# Substitutions in a nanobody against a SpoIIAA-like protein

The target was a SpoIIAA-like protein from Mariprofundus micogutta.

Target sequence: MSSHYDDDLNIIFASSIGEVSLDDLMSYYSMISSYDLKEGYRVFVDYSDISLKLAERDIPKMAEARNELVLSPDRTKIAVYCNKDLVFGLARMYQMLLDQEHYDLRVFRDKDEARKWLGI

Starting nanobody, numbered sequentially along the chain: QVQLQESGGGLVQPGGSLRLSCSASGSTITGYVMGWYRQALGKQRELVANIASAGGTKYIDSVKGRFTISRDNAKNMVYLQMNSLKPEDTAVYFCNAVNIFKGETDDDYQYWGQGTQVTVSS

Predicted complex (target, then binder):
């Protein structure tokens, strides 16, 4: 997992090429917690050509960790872009286990729709 | 197509317990995130709890520690154990099934039961 924070857009861009494990995602959470985020930041995650090393049982662990990592008083928009069915299903499961008071996560199969939803 | 039928509702005194059951037919629930929602008179339907196929759960704050959602995929059943019931828990409770591989605008995205009444009377 790699990521950067774009100060001008107020968006975290995250992506990975190849295999992504639970440890990689936990390291990503640590990385984004170090950013100097502005109020109302949004997230774009590009999973379009990854191979996940995740099982269904890992998804609750990810959701729990993210629910404890609230970095803004605003409800955070997270767009997940993916084109593989397994990734889509796991992302939807993750979405339904997130604290919806703090997160508005949506899963997209179309990159342009994800960007439009984020206002970029 | 999934058909959901709730049971186990009724009248109970404050501090009491009820166990709701949801029987699914037409398809296995293993591919679904199952949930319980409730709707009190004059209010919008609200989430109570979700349970993923692998057993991960999410509860709203007002029921944490009092309610437990569980599922038995082999029996196609979902349960809500409700302890320490309060008058504010009075509502119609609905079982819900969400197909995680479908978009929210797809016809077969989710299914609802008809609901079961829970009344907590002081």
């Amino acid at each position: 997992m790699s990521s950067h924070y774009d100060d001008d857009l107020n968006i975290i861009f995250a992506s990975s090429i190849g295999e992504v494990s639970l440890d990689d995602l936990m390291s990503y959470y640590s990385m984004i917690s170090s950013y100097d985020l502005k109020e109302g930041y949004r997230v774009f995650v590009d999973y379009s050509d990854i191979s996940l090393k995740l099982a269904e049982r890992d998804i609750p662990k990810m959701a729990e960790a993210r629910n404890e990592l609230v970095l803004s008083p605003d409800r955070t928009k997270i767009a997940v872009y993916c084109n593989k069915d397994l990734v889509f299903g796991l992302a939807r499961m993750y979405q339904m286990l997130l604290d919806q008071e703090h997160y508005d996560l949506r899963v997209f199969r179309d990159k342009d729709e994800a960007r439009k939803w984020l206002g970029i | 197509q999934v058909q959901l039928q709730e049971s186990g509702g009724g009248l109970v005194q404050p501090g009491g317990s009820l166990r709701l059951s949801c029987s699914a037919s037409g398809s296995t629930i293993t591919g679904y995130v199952m949930g319980w929602y409730r709707q009190a008179l004059g209010k919008q339907r609200e989430l109570v709890a979700n349970i993923a196929s692998a057993g991960g759960t999410k509860y709203i704050d007002s029921v944490k520690g009092r309610f437990t959602i569980s599922r038995d995929n082999a029996k196609n059943m979902v349960y809500l154990q409700m302890n320490s019931l309060k008058p504010e828990d009075t509502a119609v409770y609905f079982c819900n099934a969400v197909n995680i591989f479908k978009g929210e605008t797809d016809d077969d995205y989710q299914y609802w039961g008809q609901g079961t009444q829970v009344t907590v009377s002081s």

All structures and outcomes described here are model predictions rather than experimental results.

## 1. S53->R

For S53->R, predicted binding to the target was steady. In CDR2, the serine had hydrogen-bonded to target E56, while the arginine lay against that glutamate and formed a salt bridge. Trading one polar interaction for another apparently gained little, and the starting design remained the baseline.

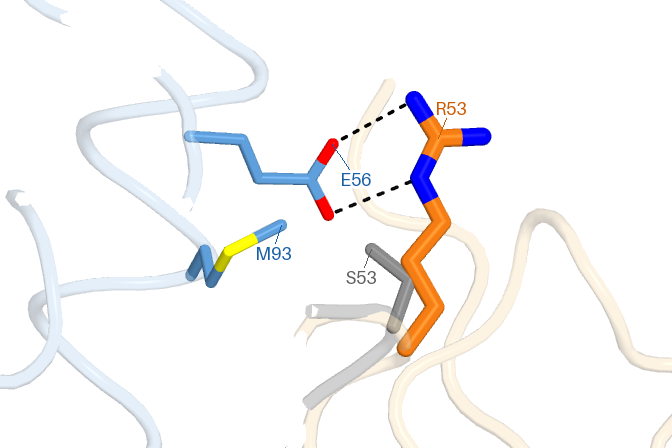
S53->R near target E56 and M93, with the old side chain in gray, the new one in orange and target residues in blue. Here and below, any dashes link polar atoms that lie close in one sampled model; the text goes by what most predictions agree on, which may be fewer bonds.

## 2. V98->I

Versus the baseline, V98->I was predicted to bind far worse. This CDR3 valine had rested against target M96, but the variant could not be placed reliably on the target. Isoleucine is only one carbon larger, suggesting little spare room here. Valine was kept.

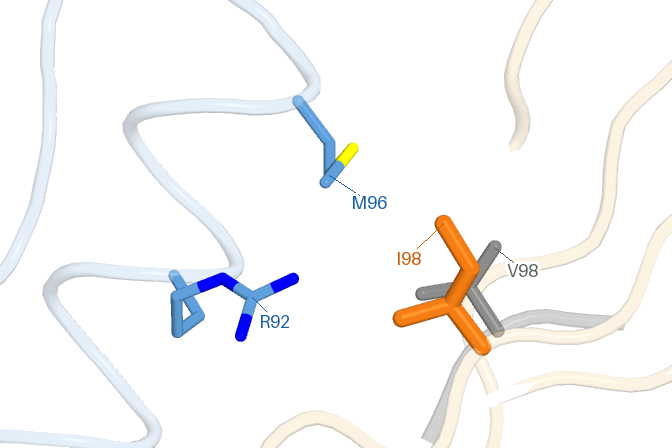
V98->I near target R92 and M96.

## 3. A52->Y

Carrying A52->Y, the binder formed a modelled interaction much weaker than the baseline's. The CDR2 alanine had contacted target M93, whereas tyrosine left the binding position uncertain. Its large, rigid ring may not have fitted, and the substitution was dropped.

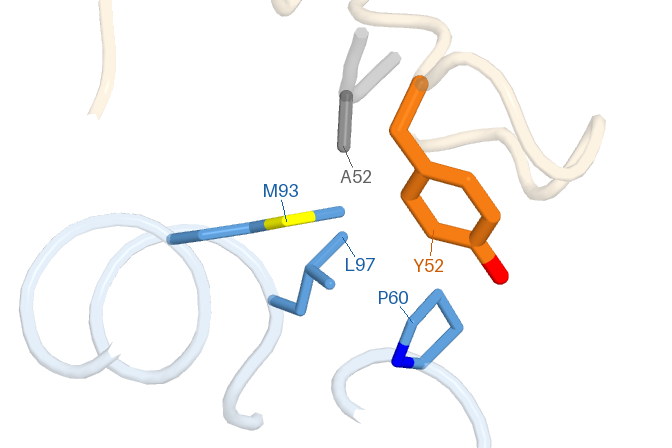
A52->Y near target P60, M93 and L97.

## 4. V98->E

Taken on its own, V98->E appeared to strongly disfavor predicted binding and was discarded. Again, no dependable complex emerged. Glutamate brought both length and charge to the nonpolar contact with target M96, so both replacements were consistent with a need for something small and hydrophobic.

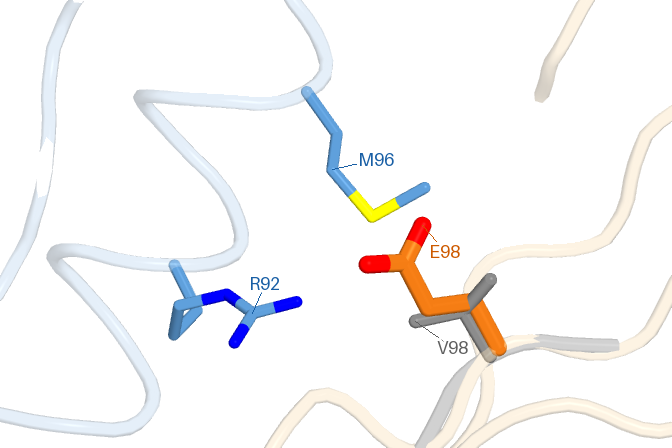
V98->E near target R92 and M96, with the variant overlaid on the earlier pose.

## 5. T57->F

In the calculations, T57->F appeared to be neutral. Threonine and phenylalanine alike only grazed target L97 from this CDR2 position. The added hydrophobic surface seemingly found little to cover, and the baseline stood.

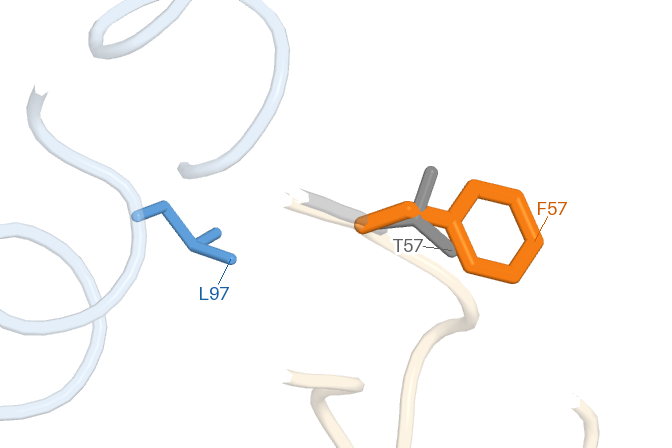
T57->F near target L97.

## 6. K102->R

Compared with the baseline, K102->R produced equivalent predicted binding. This CDR3 residue lost its backbone hydrogen bond to target R92, leaving marginal contact with target F88 and R92. Meanwhile, binder E104 gained a salt bridge to that arginine, which may have compensated. Lysine stayed.

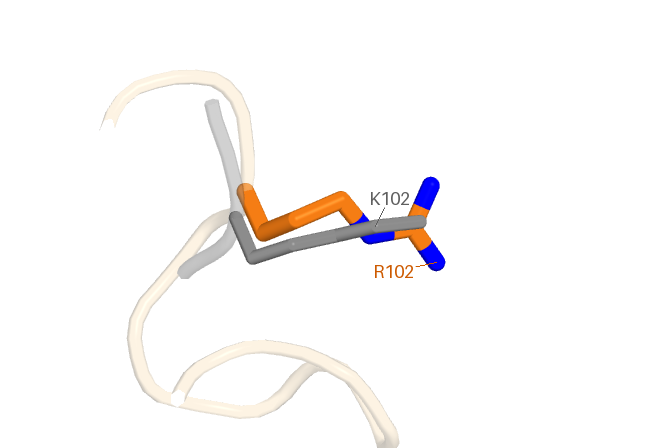
K102->R, with no target residue close enough to be drawn.

## 7. K58->F

For K58->F, predicted binding was much higher. The CDR2 lysine had lain against target L97 and D99, and phenylalanine kept both contacts while adding target L98. An aromatic ring probably suited these leucines, where a helix gives way to a loop, better than a flexible, charged chain.

Binder A52 also reached target L97, and binder E104 formed the salt bridge to target R92, although that bridge had brought no net gain in variant 6. This variant became the baseline.

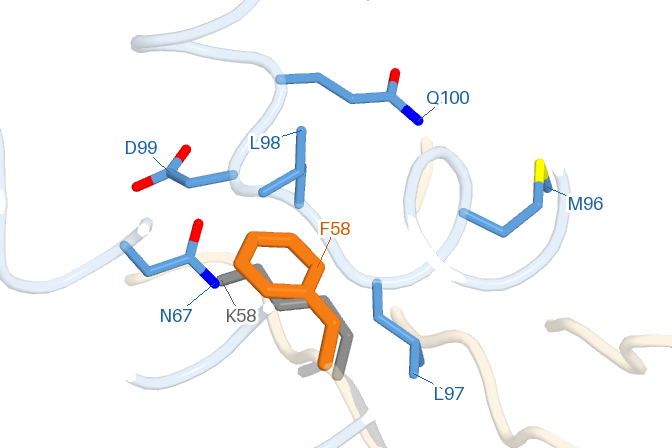
K58->F near target L97, L98 and D99.

## 8. G103->E

Versus the new baseline, G103->E was predicted to bind about equally well. The CDR3 glycine had skimmed target F88 and R92. Glutamate also brushed target R109, but formed no salt bridge despite the opposite charges. The baseline was unchanged.

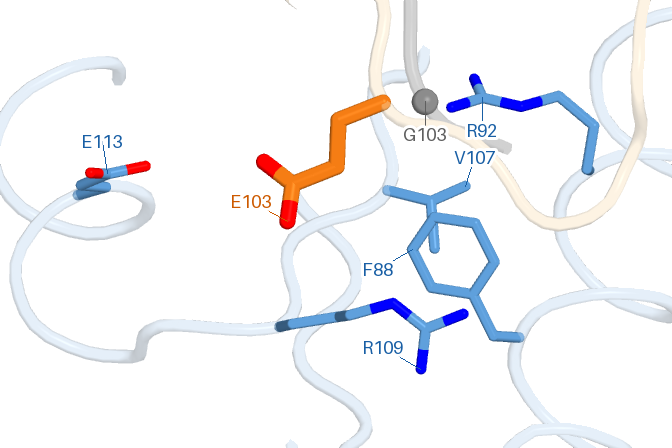
G103->E near target F88, R92 and R109.

## 9. A54->G and E104->G

Carrying A54->G and E104->G, the binder formed a far weaker predicted interaction than the baseline, with no reliable placement. In CDR2, A54 had contacted target E56. In CDR3, E104 had made a salt bridge to target R92 and a hydrogen bond to target Q95. Glycines removed both side chains and may have loosened the loops, but the two effects could not be separated. Neither substitution was kept.

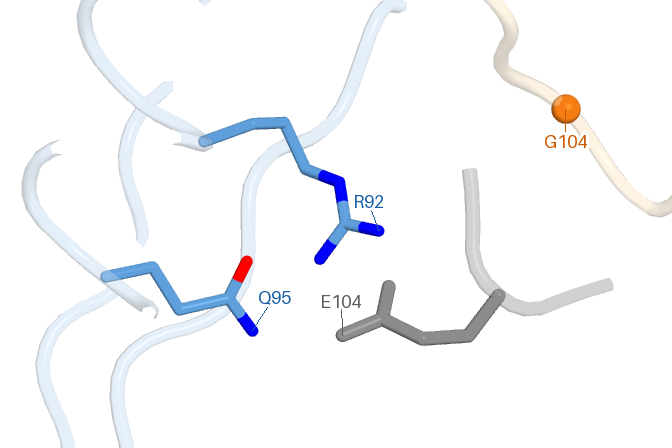
E104->G near target R92 and Q95, with the variant overlaid on the earlier pose.

## 10. G56->I

Taken on its own, G56->I appeared highly unfavorable to computed binding. The CDR2 glycine had lightly touched target P60 and L97, and the variant gave no trustworthy arrangement. Isoleucine may have crowded those residues or hindered a backbone turn that glycine allows. Glycine was retained.

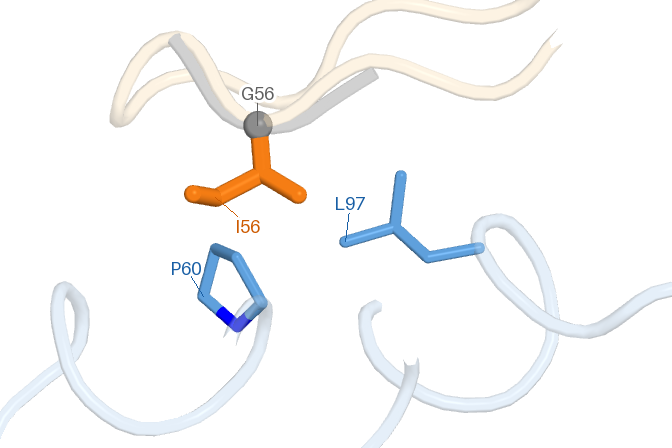
G56->I near target P60 and L97, with the variant overlaid on the earlier pose.

## 11. A52->I

According to the model, A52->I appeared to boost binding. Isoleucine preserved alanine's contacts with target M93 and L97 and extended to target P60. It plausibly filled a hydrophobic space that had been too tight for tyrosine on the starting design.

Elsewhere, binder V33 reached target M93, binder F101 gained a backbone hydrogen bond to target R109, and the hydrogen bond from binder S53 to target E56 became a backbone one. This variant became the baseline.

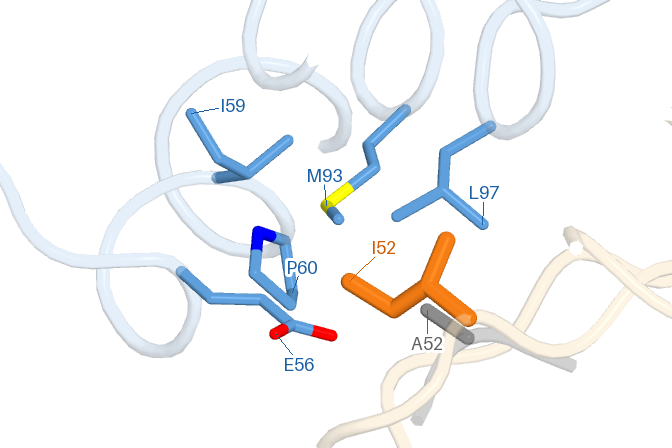
A52->I near target P60, M93 and L97.

## 12. F101->G

Compared with the baseline, F101->G produced much looser predicted binding. The CDR3 phenylalanine had covered target D85 and G89, alongside its backbone bond to target R109. With glycine, the binder adopted a different pose, in which this residue made a backbone-to-backbone hydrogen bond with target L54. The ring, which was kept, had probably anchored the loop where target G89 leaves the helix surface open.

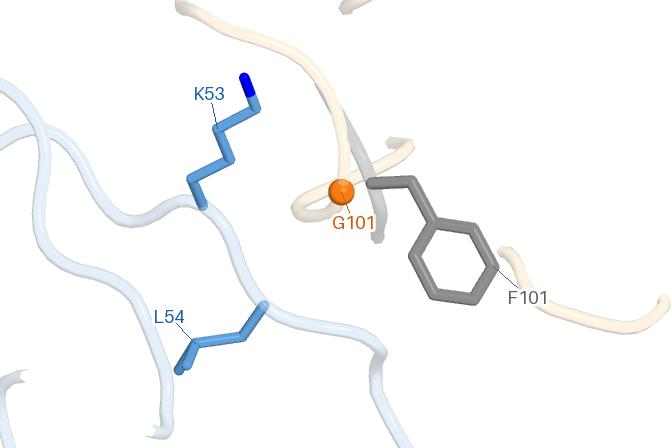
F101->G near target K53 and L54, with the old binder overlaid on the new pose.

## 13. Y109->I

For Y109->I, computed binding was far lower. The CDR3 tyrosine had lain against target R92, which isoleucine scarcely reached. Binder F101 also lost contact with target D85, and binder E104 lost a salt bridge to target R106. An aromatic face suits arginine and may also have braced the loop. Tyrosine stayed.

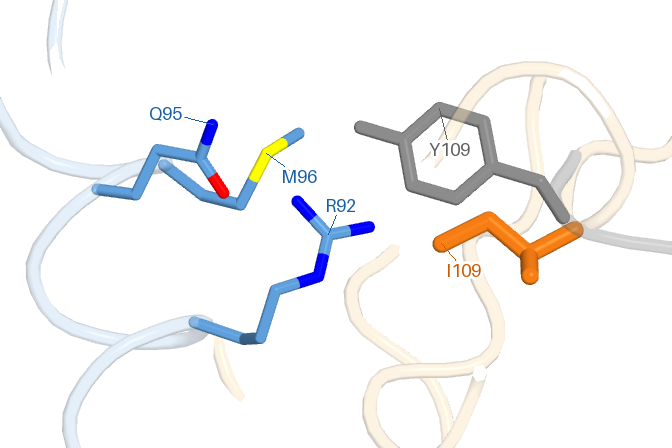
Y109->I near target R92, Q95 and M96.

## 14. F58->V

Versus the baseline, F58->V was predicted to bind worse and was rejected. Valine kept target L97 but lost target L98 and D99, and a new contact between binder framework residue L47 and target Q100 did not make up the difference. Together with the lysine comparison, this suggested that position 58 needed reach as well as hydrophobicity.

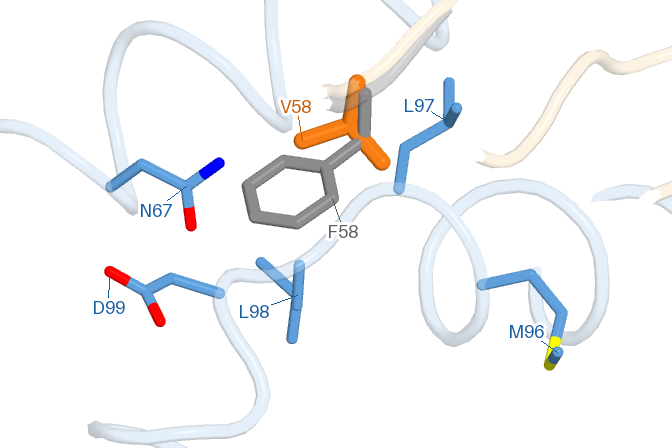
F58->V near target L97, L98 and D99.

## 15. S53->T

Carrying S53->T, the binder formed a modelled interaction that roughly matched the baseline's. The backbone hydrogen bond to target E56 persisted. Binder V98 gained contact with target R92, while binder E104 lost its salt bridge to target R106, suggesting that this bridge was dispensable. Serine was retained.

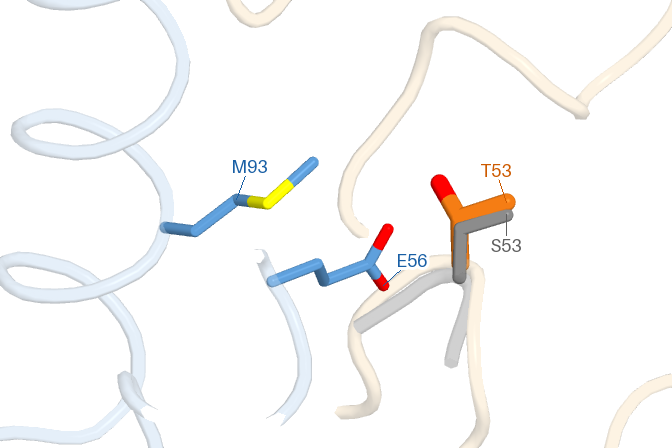
S53->T near target E56 and M93.

## 16. S53->G

Taken on its own, S53->G appeared neutral for predicted binding and was not adopted. Even glycine kept the backbone hydrogen bond to target E56. With arginine and threonine also tolerated, the side chain here seemed to matter little.

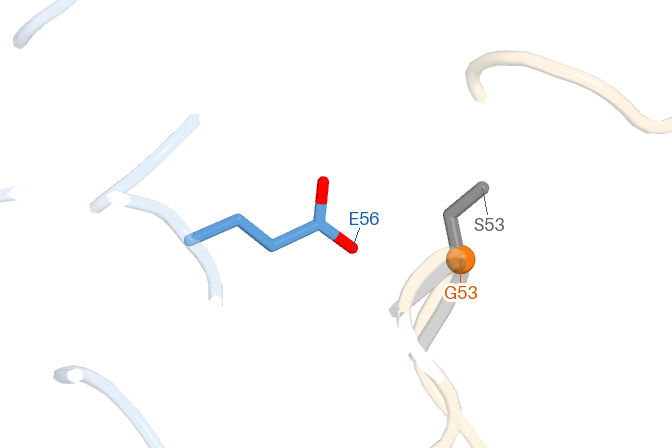
S53->G near target E56.

## 17. A54->L and G103->E

In the calculations, A54->L and G103->E together appeared to boost binding. Like alanine, the CDR2 leucine contacted target E56 and made a backbone hydrogen bond to it. In CDR3, glutamate settled against target F88, which glycine had only skimmed. Binder V98 gained contact with target R92, and binder E104 lost its bridge to target R106.

Both larger side chains may have buried more surface. G103->E had been neutral alone, but on an earlier baseline, so neither substitution could be given the credit. Both were carried forward.

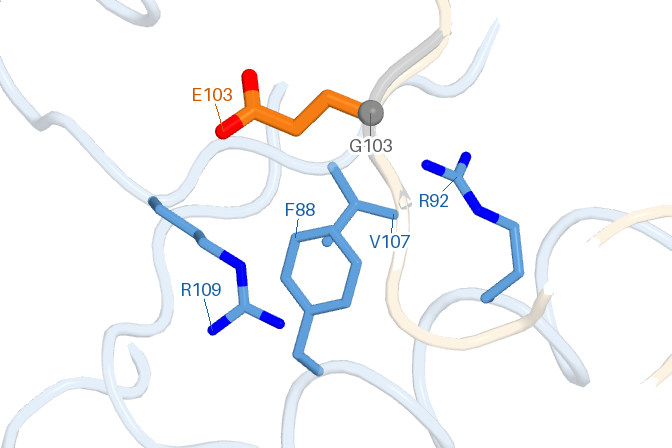
G103->E near target F88, R92 and R109.

## 18. F101->H

Compared with the baseline, F101->H produced far looser predicted binding and was discarded. Phenylalanine had contacted target D85, G89 and R109, but histidine yielded no credible docking position. As with glycine, the loss suggested that a large nonpolar ring mattered, and a smaller, polar one could not stand in for it.

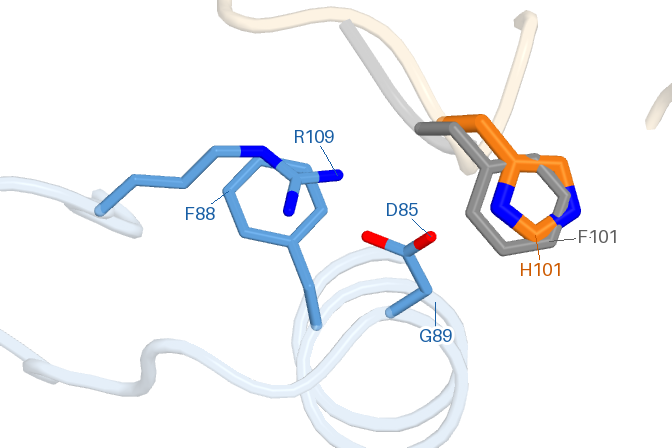
F101->H near target D85, F88, G89 and R109.

## The resulting design

Variant 17 was the best overall, carrying A52->I, A54->L, K58->F and G103->E. Its interface was confidently modelled, and it was predicted to bind far better than the starting nanobody.

Final sequence: QVQLQESGGGLVQPGGSLRLSCSASGSTITGYVMGWYRQALGKQRELVANIISLGGTFYIDSVKGRFTISRDNAKNMVYLQMNSLKPEDTAVYFCNAVNIFKEETDDDYQYWGQGTQVTVSS

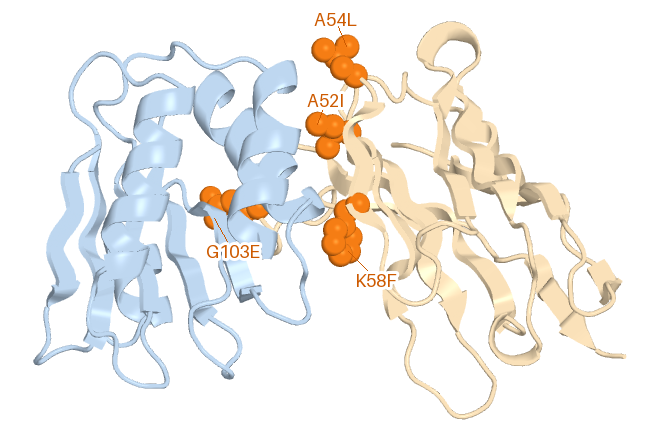
The whole final complex, with the target in pale blue, the binder in pale orange and side chains that differ from the start as orange spheres.

## What the predictions favored

The predictions favored well-fitted hydrophobic side chains against the target's helices and the adjoining loop. In CDR2, that meant a medium aliphatic residue at 52 against target P60, M93 and L97, and an aromatic ring at 58 across target L97, L98 and D99. Binder L54 and E103, against target E56 and F88 respectively, were favored as a pair.

In CDR3, the preferences were a small valine at 98 against target M96, phenylalanine at 101 over target D85 and G89, and tyrosine at 109 beside target R92. Binder E104 complemented target R92 and Q95, although it was never changed alone. Binder V33, N50 and I100 also contributed contacts but went untested.

Positions 53, 57 and 102 tolerated the substitutions tried without gain. The predictions argued against extra bulk at 56, a larger or charged residue at 98, tyrosine at 52, glycines at both 54 and 104, and smaller replacements for the rings at 58, 101 and 109.